# Reshaping a nanobody against a cyanobacterial YCII-related protein

The surface this nanobody covers is mostly helical, with a few loop residues alongside. It belongs to a YCII-related domain-containing protein from Cyanobacteriota, and it mixes prolines, alanines and leucines with polar side chains.

Target sequence: MAWFIKHETFTPQTAELSLDQRRPHLEAHRAWVEQQGAEGRRIRSGFLVDEQRRPGGGGLLIFEAASYTEALAWVQQDPMIQAGLVSWTLQQWIPVSGDGWP

Starting nanobody: DVQLVESGGGLVQAGGSLRLSCAASGFTFSDAFMYWGRQAPGKGREWVSFITGKYGITAYASSVKGRFTISRDNAKNTLYLQMNNLKPEDTALYYCAKLSVTDKSVKYSWGQGTQVTVSS

A model of the two together, with the target as the first chain:
Amino acid sequence: MAWFIKHETFTPQTAELSLDQRRPHLEAHRAWVEQQGAEGRRIRSGFLVDEQRRPGGGGLLIFEAASYTEALAWVQQDPMIQAGLVSWTLQQWIPVSGDGWP
Amino acid sequence: DVQLVESGGGLVQAGGSLRLSCAASGFTFSDAFMYWGRQAPGKGREWVSFITGKYGITAYASSVKGRFTISRDNAKNTLYLQMNNLKPEDTALYYCAKLSVTDKSVKYSWGQGTQVTVSS
Repeated sequence: MAWFIKHETFTPQTAELSLDQRRPHLEAHRAWVEQQGAEGRRIRSGFLVDEQRRPGGGGLLIFEAASYTEALAWVQQDPMIQAGLVSWTLQQWIPVSGDGWP
Repeated sequence: DVQLVESGGGLVQAGGSLRLSCAASGFTFSDAFMYWGRQAPGKGREWVSFITGKYGITAYASSVKGRFTISRDNAKNTLYLQMNNLKPEDTALYYCAKLSVTDKSVKYSWGQGTQVTVSS
């Protein structure tokens, strides 16, 4: 019923891995998101880039949940969080203006 | 001490199947994120498949998706890779790995591997 945003960034030690070493974890995250979406959860997943389209601003997971408590329990299933590879925050999205929410 | 011992490799004809096993000890297997990788002659290591701990989320490299299946038996502390419709390009040393994460490092521990050779 409500929308939540999880913002995450790699921990410093995770950021030291090569892209090849990080790719399996990113694929596991994507697979988890796809499975959860197929089971009915409304989810958007993506990552942030700067003005030169360079990554490093972190990933966003935007999703619907019934409450903050449910959202908190649910995001901790994320393979990236389960593995301890990211620092993350969870906040509820409160729409103020605009049409068409993802 | 983390120990990972692969088995089940061998010589197989193209189109055939093999099942690899990885016997694990020295850690809580059911919590561990487990990984299959391979190294073909003259090439670098590449990841093949990955399975998370508690929720069992799987992922596959595009080259093996639909042909290979990763699974685990937590009661036996054993990781599996079922390889179907094998091709000569699947010829490689296959190894399993465990992800280890601390506040100071993220690293893989891996076994010595098992050879898979696919003849045409």

All structures and binding effects here are computed, not measured. Residues are numbered sequentially along each chain, without an antibody numbering scheme.

In the starting model, the binder's CDR1 places Phe33 against target Pro79, Gln82 and Ala83, and Tyr35 against target Pro24. CDR2 and framework Trp47 lie along the target helix bearing Pro24, His25, Glu27 and Ala28, with CDR2 also reaching the Pro79 region. CDR3 meets target Gln13, Thr14, Leu17, His25, Gly84 and Leu85. Each mutant is built from the best design so far and compared with it.

## Mutant 1: T52S

The T52S variant, set against the starting design, is predicted to be a stronger binder. Thr52 in CDR2 rests on target Pro79, whereas serine, a methyl group smaller, has no lasting contact. Elsewhere, binder Tyr108 gains packing against target Gln21, and binder Phe50 loses target Pro24. The smaller residue may let the interface settle differently, though the contacts do not clearly explain the gain. Ser52 is carried forward.

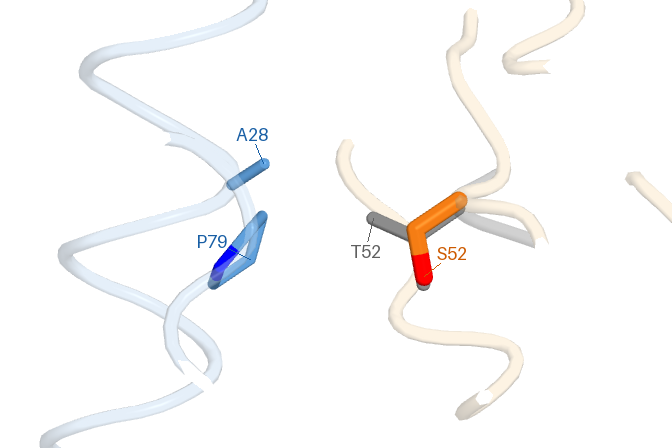
T52S beside target Ala28 and Pro79, with the old side chain gray, the new one orange and target residues blue. The close-ups each come from a single predicted structure, whose polar contacts are dashed; some don't hold up in repeat predictions, and the text doesn't count them.

## Mutant 2: L99I

L99I leaves the nanobody a far weaker binder in the prediction. Leu99 in CDR3 touches target His25 and Leu85. Isoleucine keeps only His25, and binder Tyr35 loses its own packing against that histidine. The two isomers are similarly hydrophobic, so the position of the branch probably matters. Leu99 stays.

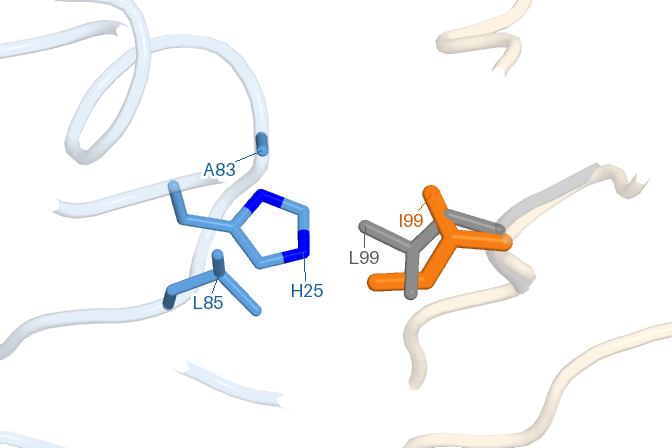
L99I with target His25, Ala83 and Leu85.

## Mutant 3: F50S, A59I, V106I

Together, F50S, A59I and V106I make predicted binding much weaker. Beforehand, Phe50 and Ala59 in CDR2 both meet target Ala28, while Val106 in CDR3 nestles among target Gln13, Thr14, Leu17 and Leu85. The mutant cannot be placed reliably on the target. It removes a ring and enlarges two small side chains, and any of these changes could be responsible. None is kept.

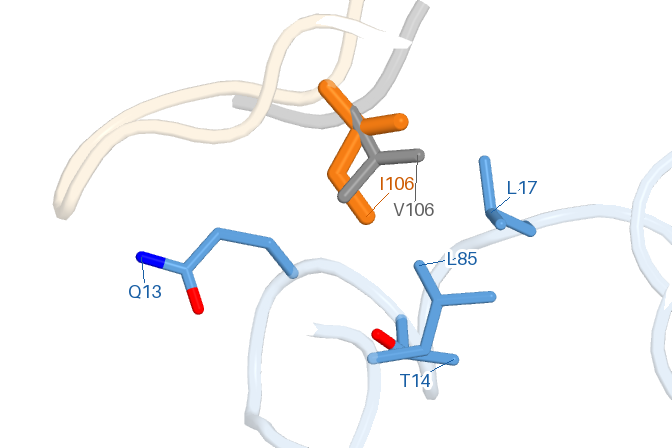
V106I among target Gln13, Thr14, Leu17 and Leu85.

## Mutant 4: Y108K

Against the best design so far, the Y108K variant is modelled as a far weaker binder. Tyr108 in CDR3 leans on target Gln21 and hydrogen-bonds to its backbone and to target His25. With lysine, no trustworthy complex emerges. A flexible, charged chain is presumably a poor substitute for the ring, although this swap alone cannot separate packing from hydrogen bonding. It is dropped.

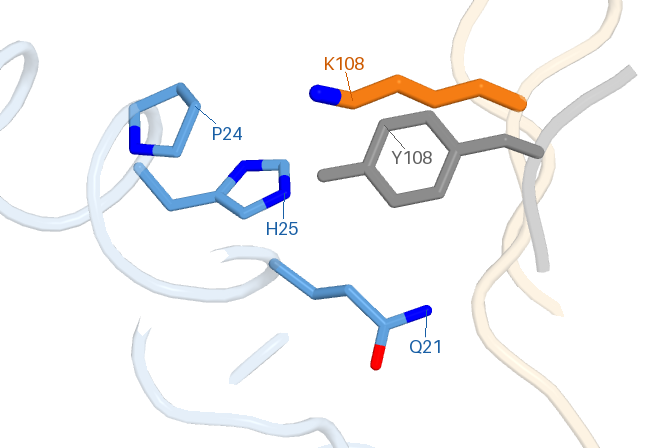
Y108K near target Gln21, Pro24 and His25.

## Mutant 5: F50R, S52F, I57N

F50R, S52F and I57N leave the nanobody with far lower computed affinity. In CDR2, Phe50 touches target Ala28, Ile57 touches target Ala28, Trp32 and Pro79, and Ser52 has no stable partner. The new contacts are uncertain. Bringing charge, polarity and bulk to this nonpolar patch plausibly disrupts it, but the effects cannot be separated. All three swaps are discarded.

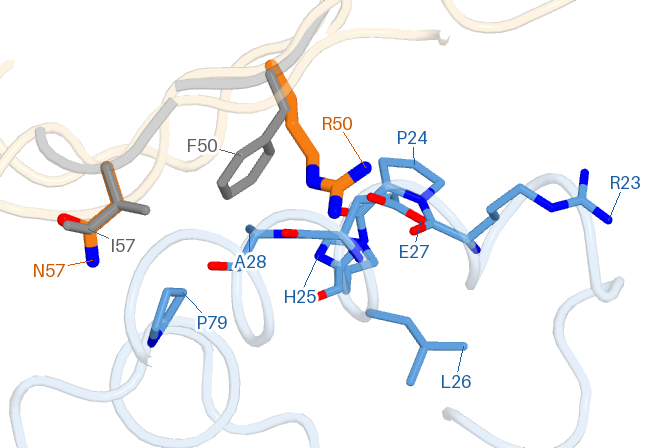
F50R and I57N laid onto the earlier design's pose, near target Arg23 through Ala28 and Pro79.

## Mutant 6: A59N

A59N makes modelled binding much weaker. The methyl group of binder Ala59 sits against target Glu27 and Ala28, and the asparagine mutant finds no dependable binding position. An alanine this close to a helix may leave little room for a larger side chain, especially one needing hydrogen-bond partners. Ala59 remains.

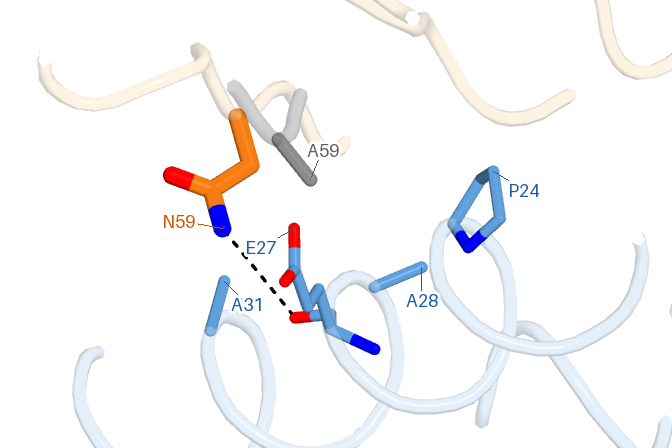
A59N facing target Pro24, Glu27, Ala28 and Ala31.

## Mutant 7: D103S

The D103S variant is predicted to bind about as well as the best design so far. Either residue at this CDR3 position makes a backbone hydrogen bond with target Gln13, which may explain why the side chain matters little. Binder Trp47 gains a backbone hydrogen bond with target Asp20, without evident benefit. Asp103 is retained.

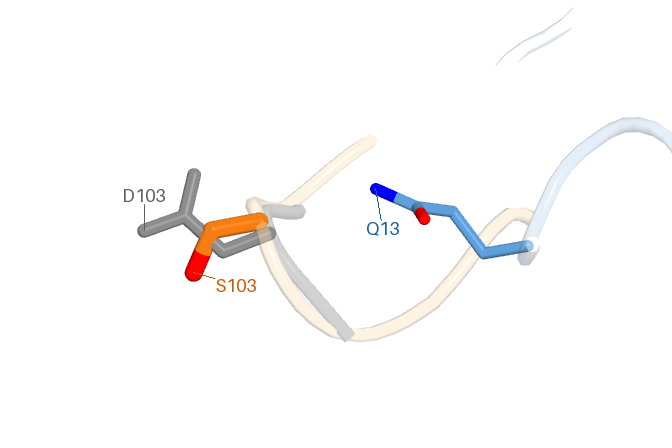
D103S next to target Gln13.

## Mutant 8: K54Q, A59H, V101L

K54Q, A59H and V101L are expected to leave the nanobody a much weaker binder. Lys54 in CDR2 only grazes target Gln82, and Val101 in CDR3 brushes target Ala83, Gly84 and Leu85. The mutant has no reliable placement. Crowding where binder Ala59 meets target Glu27 and Ala28 would agree with A59N, but the other swaps may contribute. None goes forward.

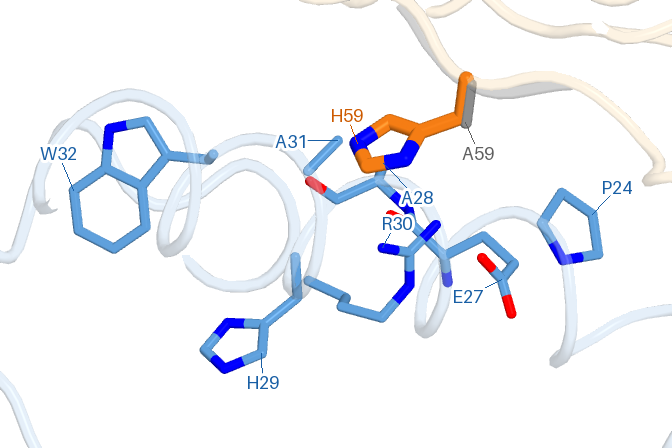
A59H overlaid on the earlier design's pose, with target Pro24 and Glu27 through Trp32.

## Mutant 9: V106Y

V106Y makes computed binding far weaker. Binder Val106 fits among target Gln13, Thr14, Leu17 and Leu85, while tyrosine yields no convincing bound structure. The likely reason is size, since a niche that suits valine may not admit a long, rigid ring. Val106 stays.

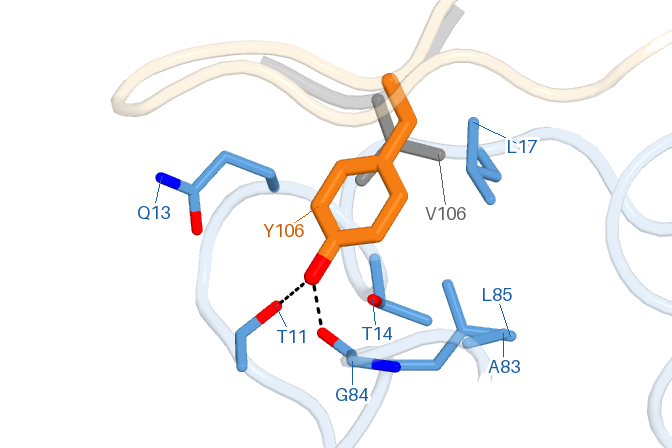
V106Y amid target residues including Gln13, Thr14, Leu17 and Leu85.

## Mutant 10: Y35H, I57F, K104Y

The variant with Y35H, I57F and K104Y, set against the best design so far, is a far weaker predicted binder. Binder Tyr35 lies against target Pro24 and His25 and hydrogen-bonds to the latter. Binder Ile57 meets target Ala28, Trp32 and Pro79, and Lys104 in CDR3 hardly reaches target Gln13. With all three CDRs altered and the new geometry unresolved, the cause remains open. The swaps are set aside.

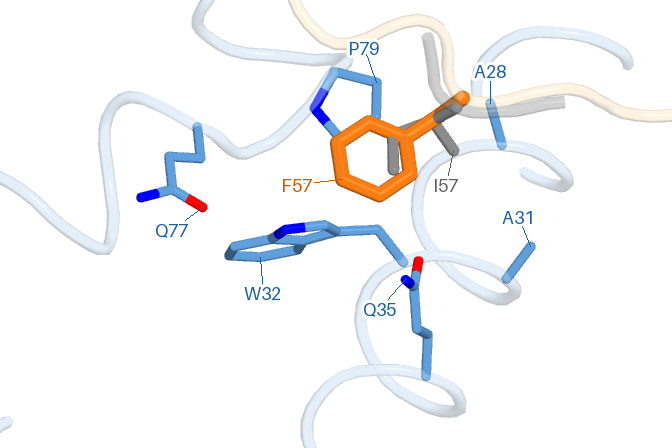
I57F with nearby target residues, including Ala28, Trp32 and Pro79.

## Mutant 11: F50M

F50M leaves the nanobody a stronger binder in the model. Binder Phe50 contacts only target Ala28 at this stage, while methionine keeps that contact and recovers target Pro24. A slender, flexible hydrophobic chain probably follows the helix surface better than a flat ring. Met50 joins Ser52 in the best design so far.

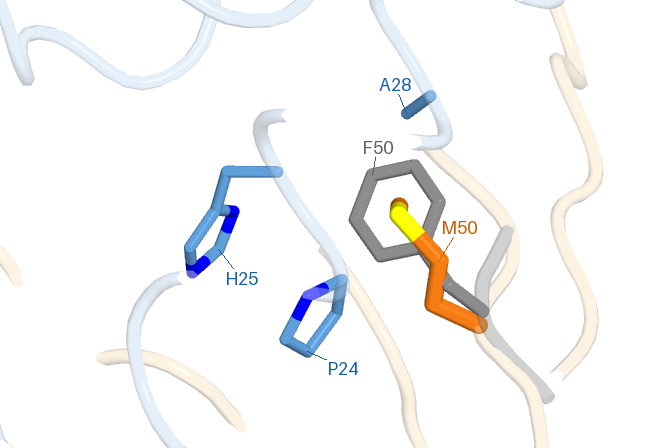
F50M against target Pro24, His25 and Ala28.

## Mutant 12: F33Q, M50F, S52I

F33Q, M50F and S52I make predicted binding much weaker. They replace the binder's ring on target Pro79, Gln82 and Ala83, undo the methionine on target Pro24 and Ala28, and enlarge position 52. No credible complex results. Restoring Phe50 reverses an earlier gain, but its share of this loss is unknown. None of the swaps is adopted.

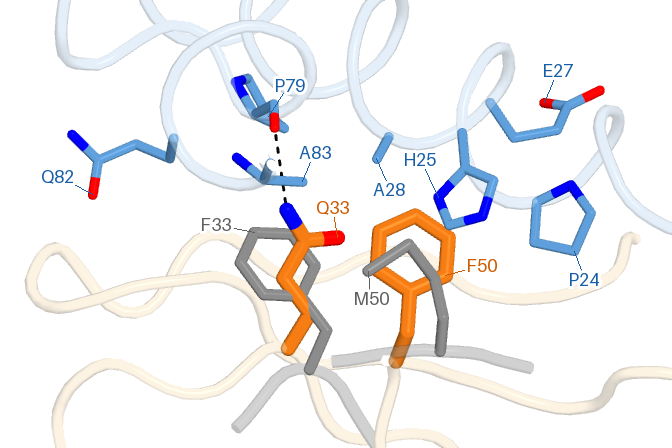
F33Q and M50F with target residues including Pro24, Ala28, Pro79, Gln82 and Ala83.

## Mutant 13: M50W

Compared with the best design so far, the M50W variant is computed to be a far weaker binder. Binder Met50 spans target Pro24 and Ala28, whereas the tryptophan mutant cannot be positioned with confidence. Hydrophobicity alone seems insufficient here, and the double ring is probably too bulky. The swap is dropped.

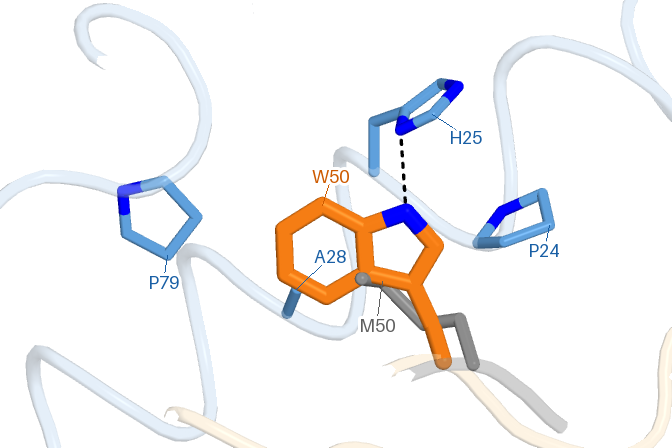
M50W beside target Pro24, His25, Ala28 and Pro79.

## Mutant 14: F33I, I57T, Y108S

F33I, I57T and Y108S leave the nanobody with much lower predicted affinity. Each shrinks a binder side chain that touches the target: Phe33 around Pro79, Ile57 around Trp32, and Tyr108 at Gln21 and His25. The resulting arrangement is uncertain, so a combined loss of packing is only an inference. All three are discarded.

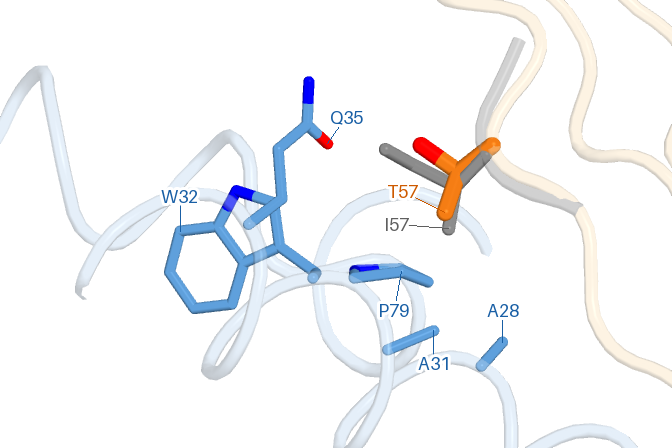
I57T laid onto the earlier design's pose, near target Ala28, Ala31, Trp32, Gln35 and Pro79.

## Mutant 15: M50I, G53A, Y108F

M50I, G53A and Y108F together make modelled binding stronger. Binder Ile50 keeps target Pro24 and Ala28 and adds His25. Ala53, like the glycine before it, has no persistent target contact, though it might stiffen CDR2. Binder Phe108 gives up tyrosine's hydrogen bonds but still rests on target Gln21, suggesting those bonds are dispensable in this setting. No single swap can claim the gain, and all three are carried forward.

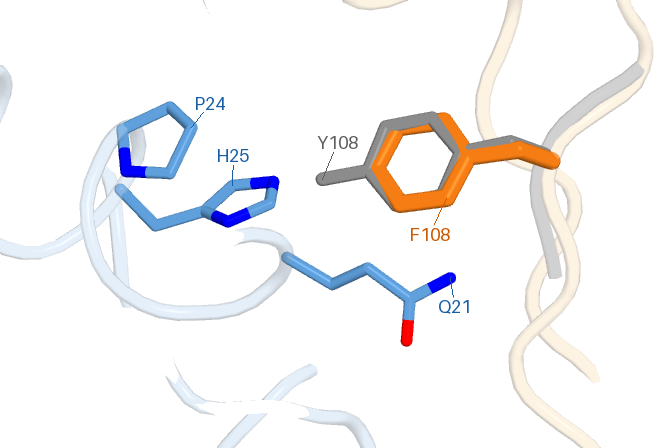
Y108F alongside target Gln21, Pro24 and His25.

## Mutant 16: Y35W

The Y35W variant, set against the best design so far, is expected to be a weaker binder. Tryptophan at this CDR1 position still touches target Pro24 and His25 but lacks tyrosine's hydrogen bond to His25. Binder Phe33 gains contact with that histidine, yet binder Ile50 and Ala59 lose target Ala28, and binder Val106 loses target Thr14. The larger ring may wedge the surfaces apart. Tyr35 stays.

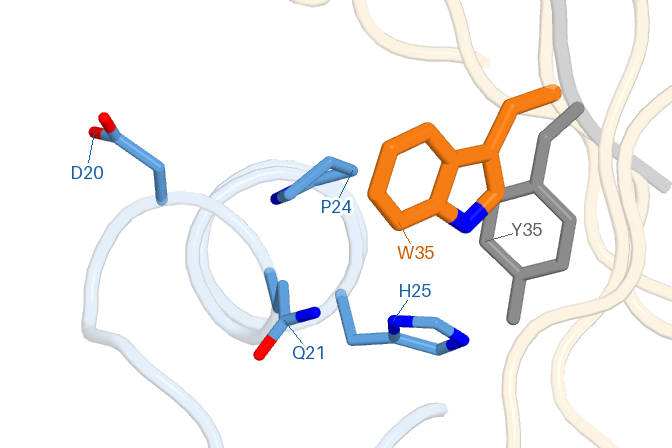
Y35W with target Asp20, Gln21, Pro24 and His25.

## Mutant 17: F33V

F33V leaves the nanobody a weaker binder in the prediction. Binder Phe33 spans target Pro79, Gln82 and Ala83, while valine reaches only Ala83. Binder Ile50 also loses target Ala28. Valine preserves the nonpolar character but appears too short to cover this patch. Phe33 is retained.

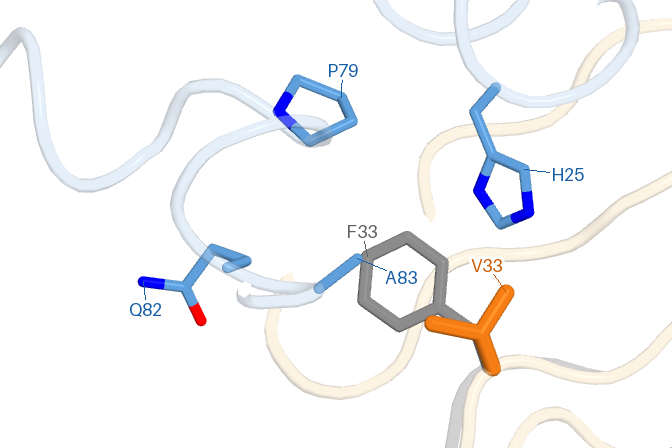
F33V near target His25, Pro79, Gln82 and Ala83.

## Mutant 18: A59K

A59K makes computed binding far weaker. Binder Ala59 abuts target Glu27 and Ala28, and although lysine could in principle pair with the glutamate, no reliable complex is found. As with asparagine, lack of space is a plausible explanation. Ala59 remains.

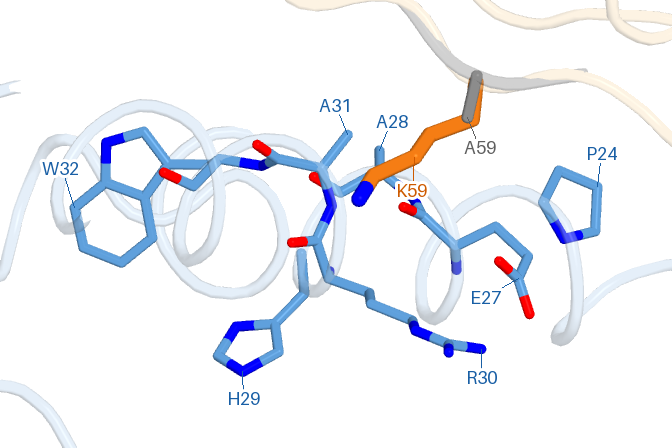
A59K overlaid on the earlier design's pose, with target Pro24 and Glu27 through Trp32.

## Mutant 19: F33Q, I50F, V106R

Against the best design so far, the variant with F33Q, I50F and V106R is predicted to be a much weaker binder. The swaps put an amide where the binder covers target Pro79, a ring where it meets target Pro24, His25 and Ala28, and a long cation beside target Leu17 and Leu85. The new contacts cannot be established, and each change could contribute. None is kept.

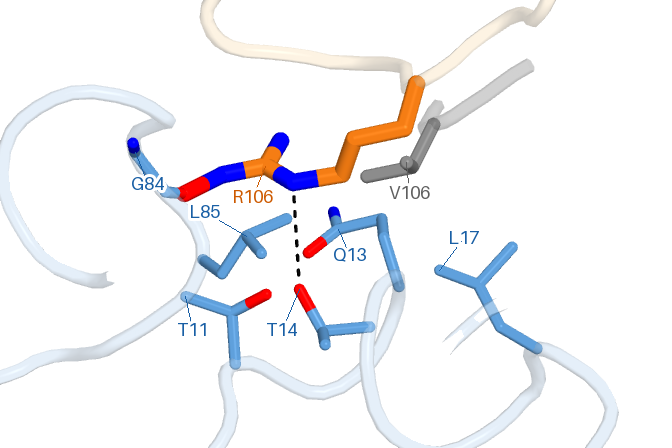
V106R among target Thr11, Gln13, Thr14, Leu17, Gly84 and Leu85.

## What this target wants from a binder

The best design overall is mutant 15, which differs from the start by F50I, T52S, G53A and Y108F. It is predicted to bind far more strongly than the starting nanobody, and its interface is modelled with confidence.

Final sequence: DVQLVESGGGLVQAGGSLRLSCAASGFTFSDAFMYWGRQAPGKGREWVSIISAKYGITAYASSVKGRFTISRDNAKNTLYLQMNNLKPEDTALYYCAKLSVTDKSVKFSWGQGTQVTVSS

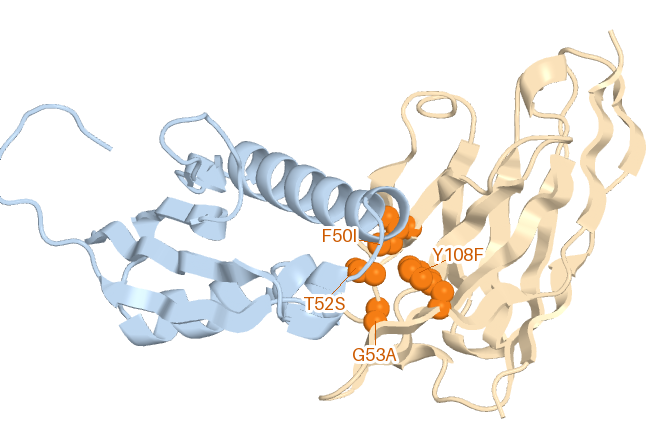
The whole final complex, with the target pale blue, the binder pale orange and side chains that differ from the start as orange spheres.

Along the target helix bearing Pro24, His25 and Ala28, the predictions favor a close fit over bulk. Binder position 50 does best with a medium-sized, nonaromatic hydrophobic residue such as isoleucine or methionine, and position 59 with alanine. Binder Tyr35, which hydrogen-bonds to target His25, is preferred to tryptophan, and binder Leu99, which bridges target His25 and Leu85, to isoleucine.

Around that helix, the predictions favor aromatic rings at binder positions 33, over target Pro79, Gln82 and Ala83, and 108, on target Gln21, where the hydroxyl appears optional. Compact valine suits position 106, and serine is preferred to threonine at 52. Binder Ile57 covers a nonpolar patch but is only ever changed alongside other residues. Binder Trp47, Tyr55 and Thr102 make contacts that no swap tests, while position 103 accepts serine and keeps its backbone hydrogen bond.

The predictions argue against enlarging binder position 59, placing tryptophan at 50 or tyrosine at 106, shrinking 33, or putting lysine at 108. Overall, they favor mostly nonpolar side chains sized to the space each patch offers.